Target, a Toll/interleukin-1 receptor domain-containing protein from unclassified Leptolyngbyaceae: MTEAATRDLVFISYSHKDKKWFDDLKTHLEPLIREQNLKIWEDTQIQPGAIWRDEIEKALSAAKVAVLLVSPTFLSSKFINQNELPVLLDAAKTEGVHILWVPLQASNYKATAIEKYQAVYPTDRPLKQITAAKRDTAWVEVCNNITAVMNC

Starting design, a 64-residue minibinder: MSEYNRQLDELFSLLEANKGDEKKFKRAFKRLRKLMEEDEGYSGFIFDPAMAHYRKHEKIMAAQ

A model of the two together, with the target as the first chain:
């Protein structure tokens, strides 16, 4: 069986309860998607009738960069911790996947393996604690880090 | 495989099998929503589109 799948996508792992944070990041990513061909896994790839496990495996196998939007609900997510993080963390060790993470709120990330990876915004200033104007600047910094890693 | 993942497999299969049966579909979707709510932060990246798809289908059936 061929194992020639190309890792060329950004995978963004976030808790459903953090969707507004994801939407903000996505808004800042849109020019990069259109003008620089940044590839993000598309939600239209989950087909009716598809087994969710096959769809998540396909998405995780295509990830070159995984961006984790870290919050208390992210760290407590049964699904993320059982199905996304173990795969991504193993691929980071064995297949060169890059793990980047963003502190959305104060959280117990230090009790997790996530602490070992690059936080792309200072952990003592999670995004919830800064002003809306500063959040736009923070998202631009996050996007710059994603782009830099994707171009390696 | 965890019990959580087994229940997800079962519920997605039931939803697809019962797209023509409003009562069974609504029951399976209610079970899926409950399972997902017990997970304080299920993956939005993967499942928000799926949940929106099934919610739309439920509304279409209710309108007929």

The site offers aromatic and hydrophobic side chains, including Phe11, Trp41, Trp52 and Phe79, beside a loop running from Tyr14 to Lys17. The binder meets it with helix 1, helix 3 and the loop leading into helix 3. All structures and outcomes here are computed rather than measured, and could be mistaken. Each step mutates the baseline, the best design so far.

Q: I'm worried about what Y42A does to binding. Should I be?

A: No, binding is predicted to improve, and this becomes the baseline. In the binder's loop, alanine gives up tyrosine's packing against target His16 but keeps the backbone hydrogen bond to it, suggesting that the backbone matters more than the ring.

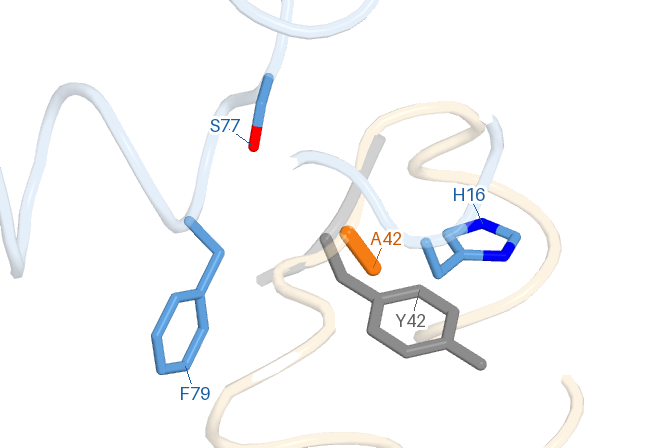
Y42A near target His16, Ser77 and Phe79, with the old side chain gray, the new one orange and target residues blue. In every panel, a dashed line is a polar contact in that particular model; only those that persist from model to model count as bonds in the text.

Q: Would you keep the G44V variant or drop it?

A: Either way; predicted binding hardly shifts, so glycine stays. At the start of helix 3, valine trades a backbone hydrogen bond with target Tyr14 for packing against target Asp43, perhaps an even exchange.

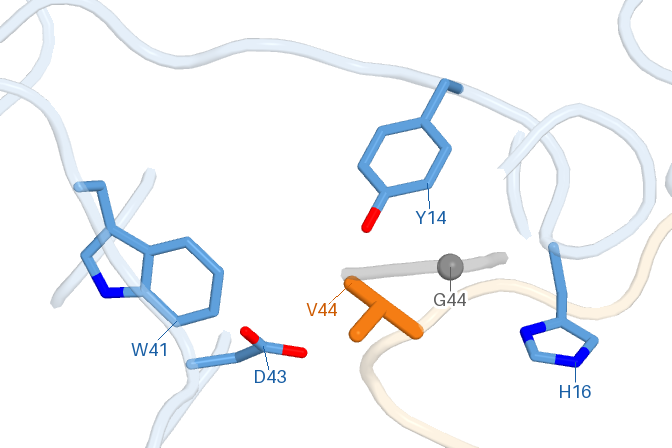
G44V near target Tyr14, His16, Trp41 and Asp43.

Q: Does D48F with P49V leave binding unchanged?

A: No, predicted binding goes down. In helix 3, binder Asp48 only grazes target Tyr14 and Lys19, while binder Pro49 rests on target Asp43 and Ile46. The variant cannot be placed reliably, so contacts offer no explanation.

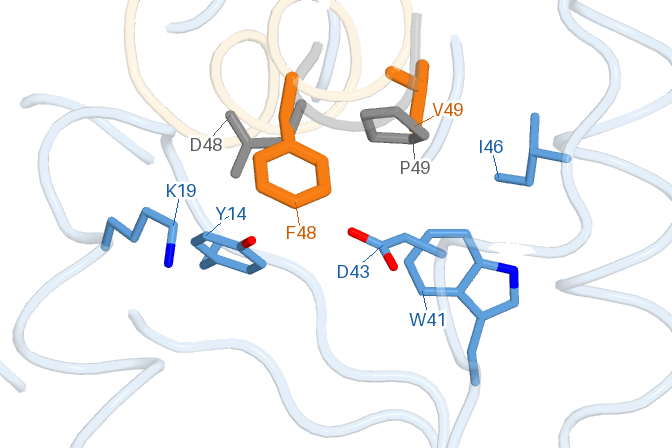
D48F and P49V laid onto the baseline's pose, near target Tyr14, Lys19, Asp43 and Ile46.

Q: Should I worry about D9I with E40Y?

A: No, modelled binding is about the same, and the baseline stands. In helix 1, isoleucine still leans on target Trp52 but loses the hydrogen bond to it and the salt bridge to target Arg53. The loop's new tyrosine meets target Ser76, which may compensate.

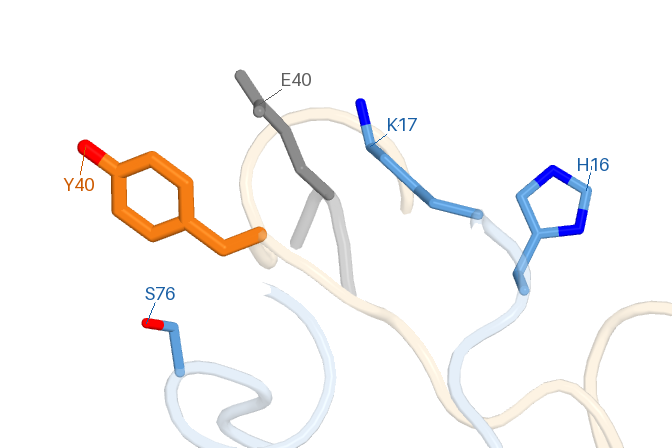
E40Y near target His16, Lys17 and Ser76.

Q: Would you keep Y4W or drop it?

A: Drop it; predicted binding suffers. Tyr4 in the binder's first helix lies against target Lys78 and Phe79. Tryptophan keeps only the lysine contact, so the larger ring probably fits less well.

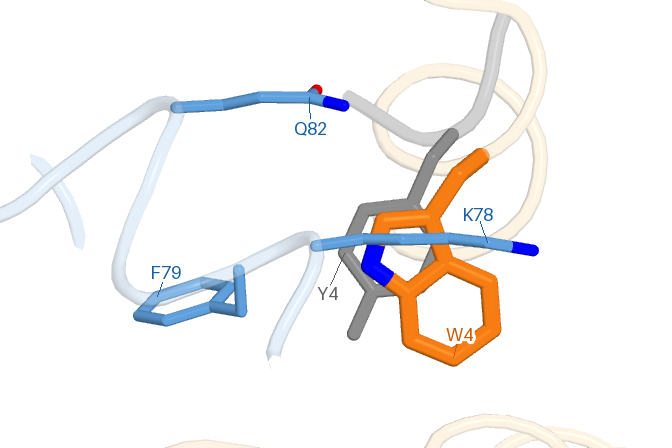
Y4W near target Lys78, Phe79 and Gln82.

Q: Does F47Y with D48F leave binding unchanged?

A: No, predicted binding rises sharply, and both mutations join the baseline. These helix 3 positions go from glancing contact to real packing: Tyr47 against the target's His16, and Phe48 against the target's Tyr14, His16 and Lys19. Covering that loop with aromatic rings plausibly helps, though neither mutation can be credited alone.

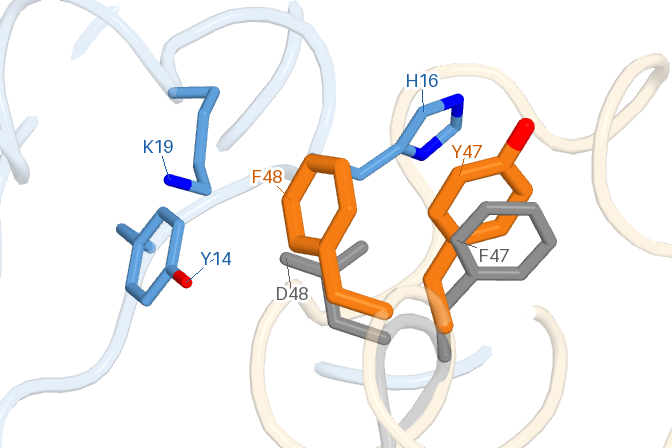
F47Y and D48F near target Tyr14, His16 and Lys19.

Q: Should I worry about K56E?

A: Yes, binding is predicted to worsen greatly. The helix 3 lysine has no lasting target contact, and glutamate only brushes target Pro48. The charge reversal may be responsible, but the contacts do not show how.

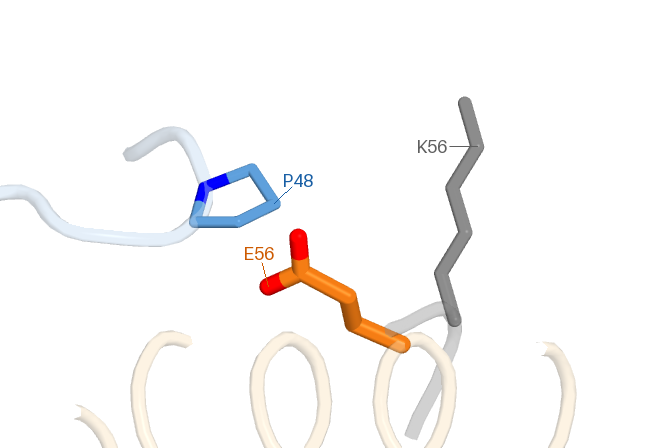
K56E near target Pro48.

Q: Would you keep K26D or drop it?

A: Drop it; computed binding suffers. Neither side chain at this helix 2 position engages the target. Binder Pro49 loses contact with target Asp43, but any link is indirect.

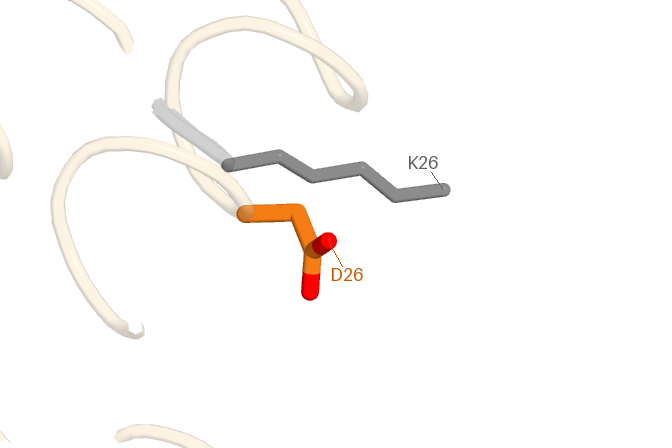
K26D, with no target residue close enough to draw.

Q: Does K56E with K59R leave binding unchanged?

A: No, predicted binding falls steeply. Binder Glu56 now rests on target Pro48, position 59 in the same helix stays out of contact, and binder Phe48 leaves target Tyr14 and His16. Since K56E fares badly alone, it is the likelier cause.

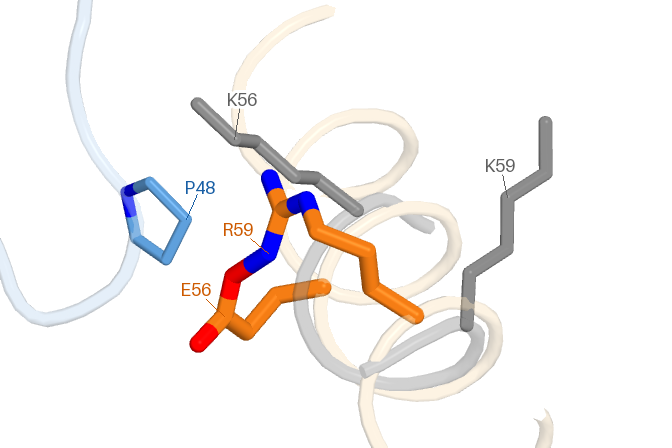
K56E and K59R near target Pro48.

Q: Should I worry about combining E40Y, F45H and F48V?

A: Yes, binding is expected to worsen. Binder Phe45 nestles among target Phe11, Trp41, Glu55, Ile56 and Ala59; histidine shifts to hydrogen-bond with target Asp43 and the Ile12 backbone. Binder Val48 retains only target Lys19, while binder Tyr40 gains packing on target Lys17 and Thr73. The new contacts may not repay the lost hydrophobic ones.

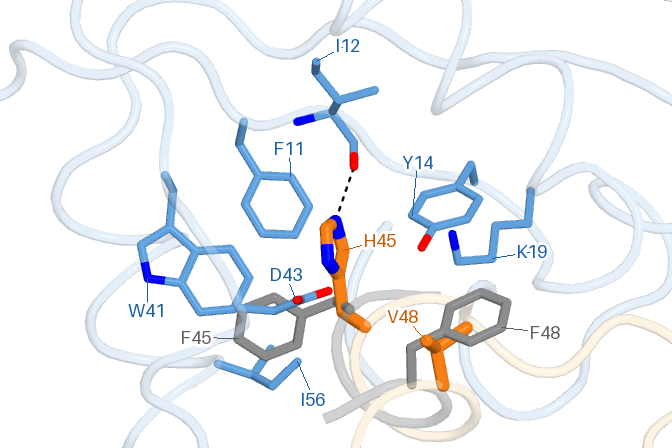
F45H and F48V near target Phe11, Ile12, Lys19, Trp41 and Asp43.

Q: Would you keep or drop the variant with G41H, S43M and G44M?

A: Drop it; predicted binding suffers badly, and no reliable pose emerges. In the baseline, binder Gly41, Ser43 and Gly44 hydrogen-bond to target Ser77, Glu84 and Tyr14, respectively. This close-fitting stretch probably cannot take so much added bulk.

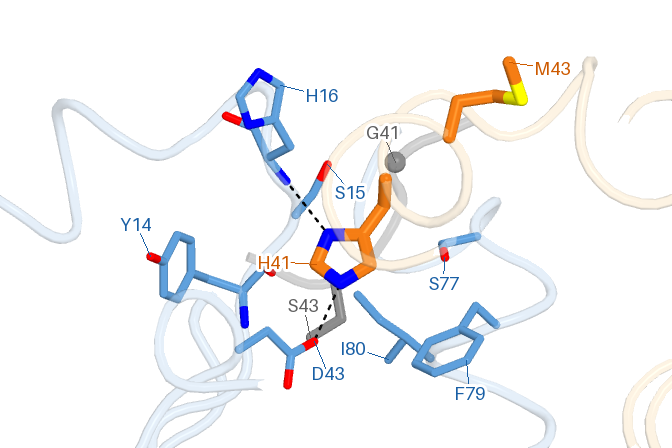
G41H and S43M near target Tyr14, His16, Ser77, Phe79 and Ile80.

Q: Does A42Y leave binding unchanged?

A: No, modelled binding goes down. Restoring tyrosine adds packing on target His16 and keeps the hydrogen bonds, but binder Phe48 loses target Tyr14 and Lys19. As in the first step, the smaller residue does better despite touching less.

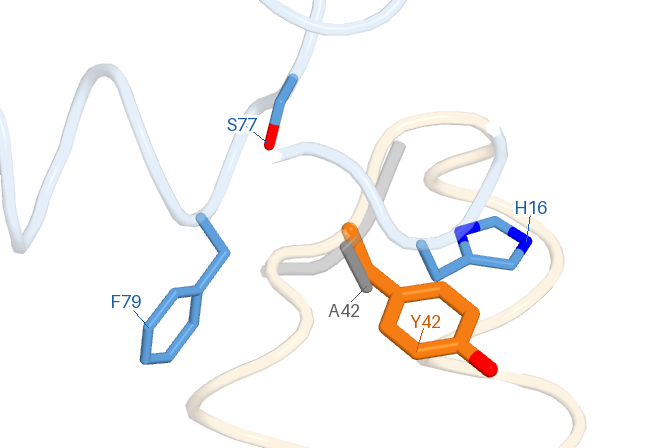
A42Y near target His16, Ser77 and Phe79.

Q: Should I worry about S43M on its own?

A: Yes, predicted binding is far worse. The loop's serine tucks against target Phe79 and Ile80 and hydrogen-bonds to target Glu84. Methionine meets target His16 instead, and binder Gly44 loses its backbone bond to target Tyr14. The spot seems to need a small polar side chain.

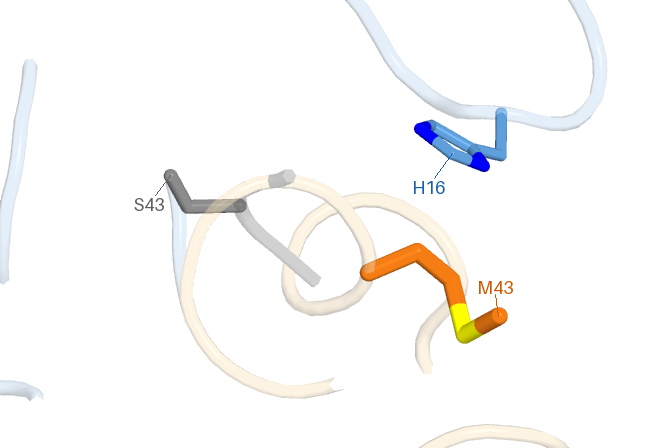
S43M near target His16, with the old binder laid onto the new pose.

Q: Would you keep E16D with F45L or drop it?

A: Drop it; computed binding suffers heavily. In helix 1, the shorter aspartate largely gives up glutamate's contact with target Pro48 and Gly49. Binder Leu45 keeps target Phe11 and Trp41 and gains Tyr14, but loses Glu55, Ile56 and Ala59. Lost reach at either position could be the cause.

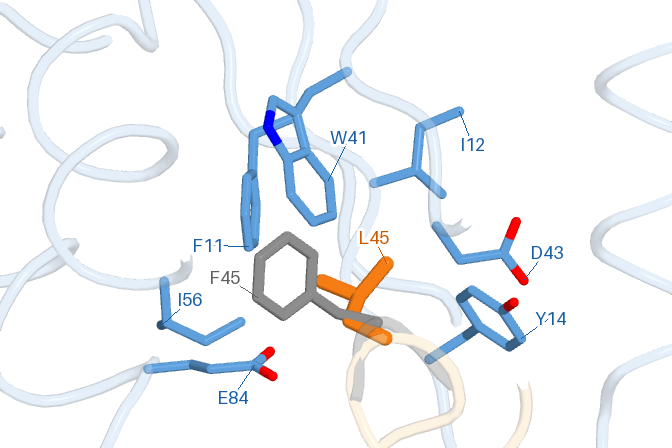
F45L near target Phe11, Tyr14, Trp41 and Ile56.

Q: Does G44A leave binding unchanged?

A: Yes, it is predicted to be about the same, so glycine stays. Alanine keeps the backbone bond to target Tyr14 and adds packing there and on target Asp43. Meanwhile, helix 1 trades contacts with target Trp52 for others with target Arg53 and Gln82.

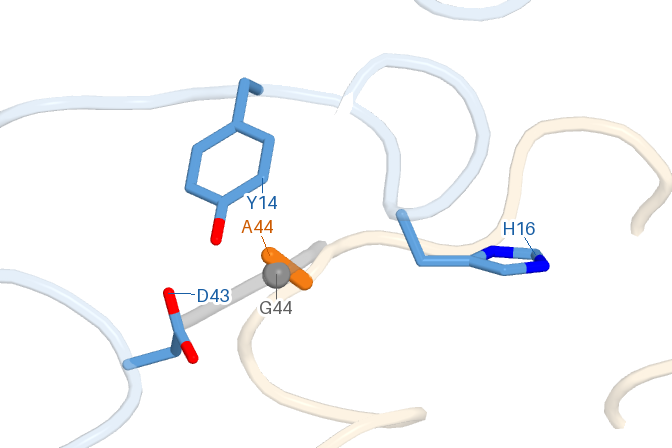
G44A near target Tyr14, His16 and Asp43.

Q: Should I worry about D9Y?

A: Yes, binding is predicted to worsen. Tyrosine abandons target Trp52 and Arg53 for target Ala50. The tolerated D9I variant also lacks the salt bridge, so a poor fit for the ring may be the larger problem.

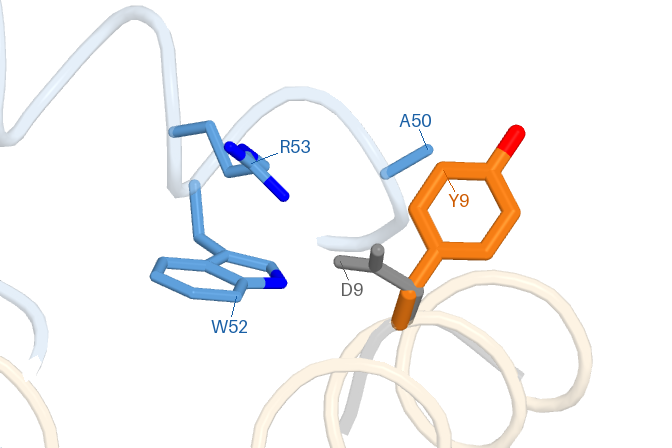
D9Y near target Ala50, Trp52 and Arg53.

Q: Would you keep or drop the variant with E22K, Y47E and P49V?

A: Keep it; predicted binding improves, making this the baseline. Valine keeps proline's contact with target Ile46 and exchanges target Asp43 for Trp52, while binder Phe48 moves onto target Trp41 and Ile46. Binder Glu47 lets go of target His16, and position 22 in helix 2 remains out of contact. Better hydrophobic packing is a plausible reason, but no mutation is isolated here.

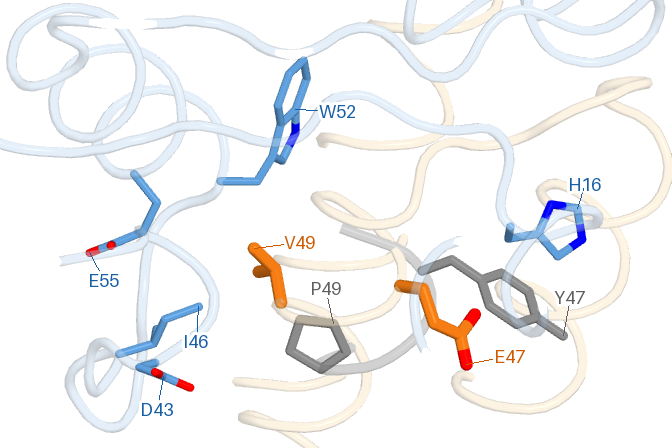
P49V and Y47E near target His16, Asp43, Ile46 and Trp52.

Q: Do E37P, D39N and E40R together leave binding unchanged?

A: No, predicted binding drops sharply, with no dependable pose. In the baseline, binder Asp39 hydrogen-bonds to the backbone of target Lys78 and Phe79, and binder Glu40 meets target Lys17 and Ser76. Removing acids near those lysines may hurt, as may proline at position 37, which lies in helix 2 without steady target contact.

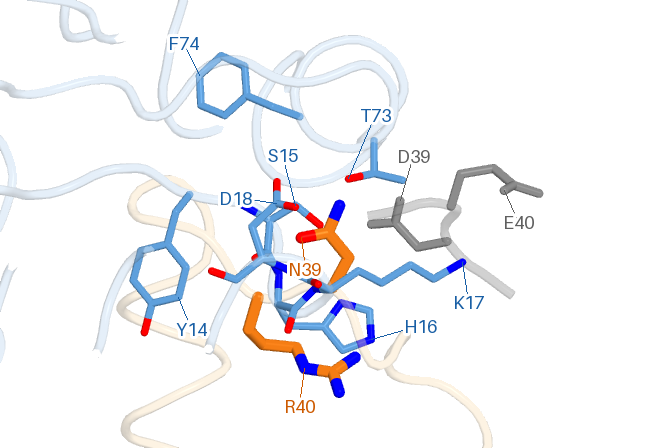
D39N and E40R laid onto the baseline's pose, near target His16, Lys17 and Thr73.

Q: Should I worry about combining E37T, V49L and H53Q?

A: Yes, expected binding is far worse. Binder Leu49 keeps valine's partners and adds target Glu55, and position 37 still makes no lasting contact. In helix 3, glutamine loses histidine's packing on target Gly49 and its hydrogen bond to the target's Ala50 backbone. That loss is a likely contributor, though untested alone.

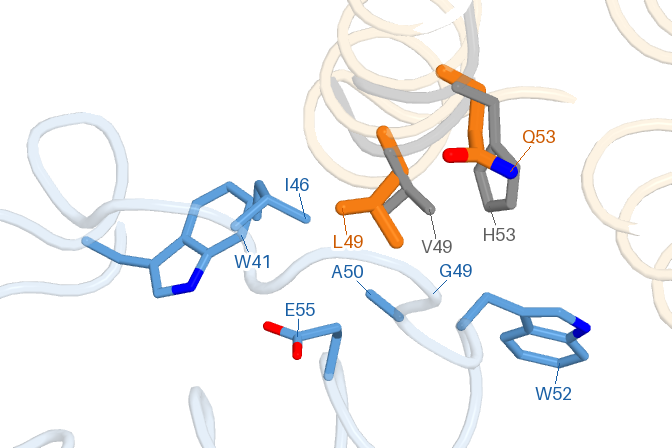
V49L and H53Q near target Ile46, Gly49, Ala50, Trp52 and Glu55.

The best design carries E22K, Y42A, F47E, D48F and P49V. It has a confidently modelled interface and is predicted to bind far better than the start.

Final design: MSEYNRQLDELFSLLEANKGDKKKFKRAFKRLRKLMEEDEGASGFIEFVAMAHYRKHEKIMAAQ

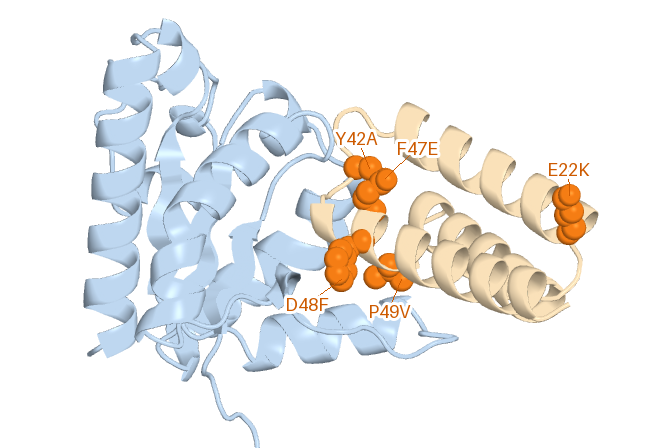
The final complex, with the target pale blue, the binder pale orange and side chains that differ from the start as orange spheres.

The predictions favor a binder whose helix 3 presents hydrophobic Phe45, Ile46, Phe48 and Val49 to the target's Phe11, Trp41, Ile46, Trp52 and Phe79, with binder His53 reaching the target's backbone. On helix 1, Tyr4, Leu8 and Phe12 cover the target's Phe79 and Trp52, while binder Asp9 pairs with target Arg53. In the binder's loop, they favor keeping Asp39 and Gly41 for their hydrogen bonds, alanine over tyrosine at 42, and a small polar serine at 43 facing target Glu84. Binder position 44 accepts glycine, alanine or valine.

The predictions argue against bulk at binder positions 42 and 43, tryptophan at 4, tyrosine at 9, and acids in place of Lys26 or Lys56. Replacing binder Asp39, Phe45 or His53 also looks risky, although that evidence comes only from combined mutations.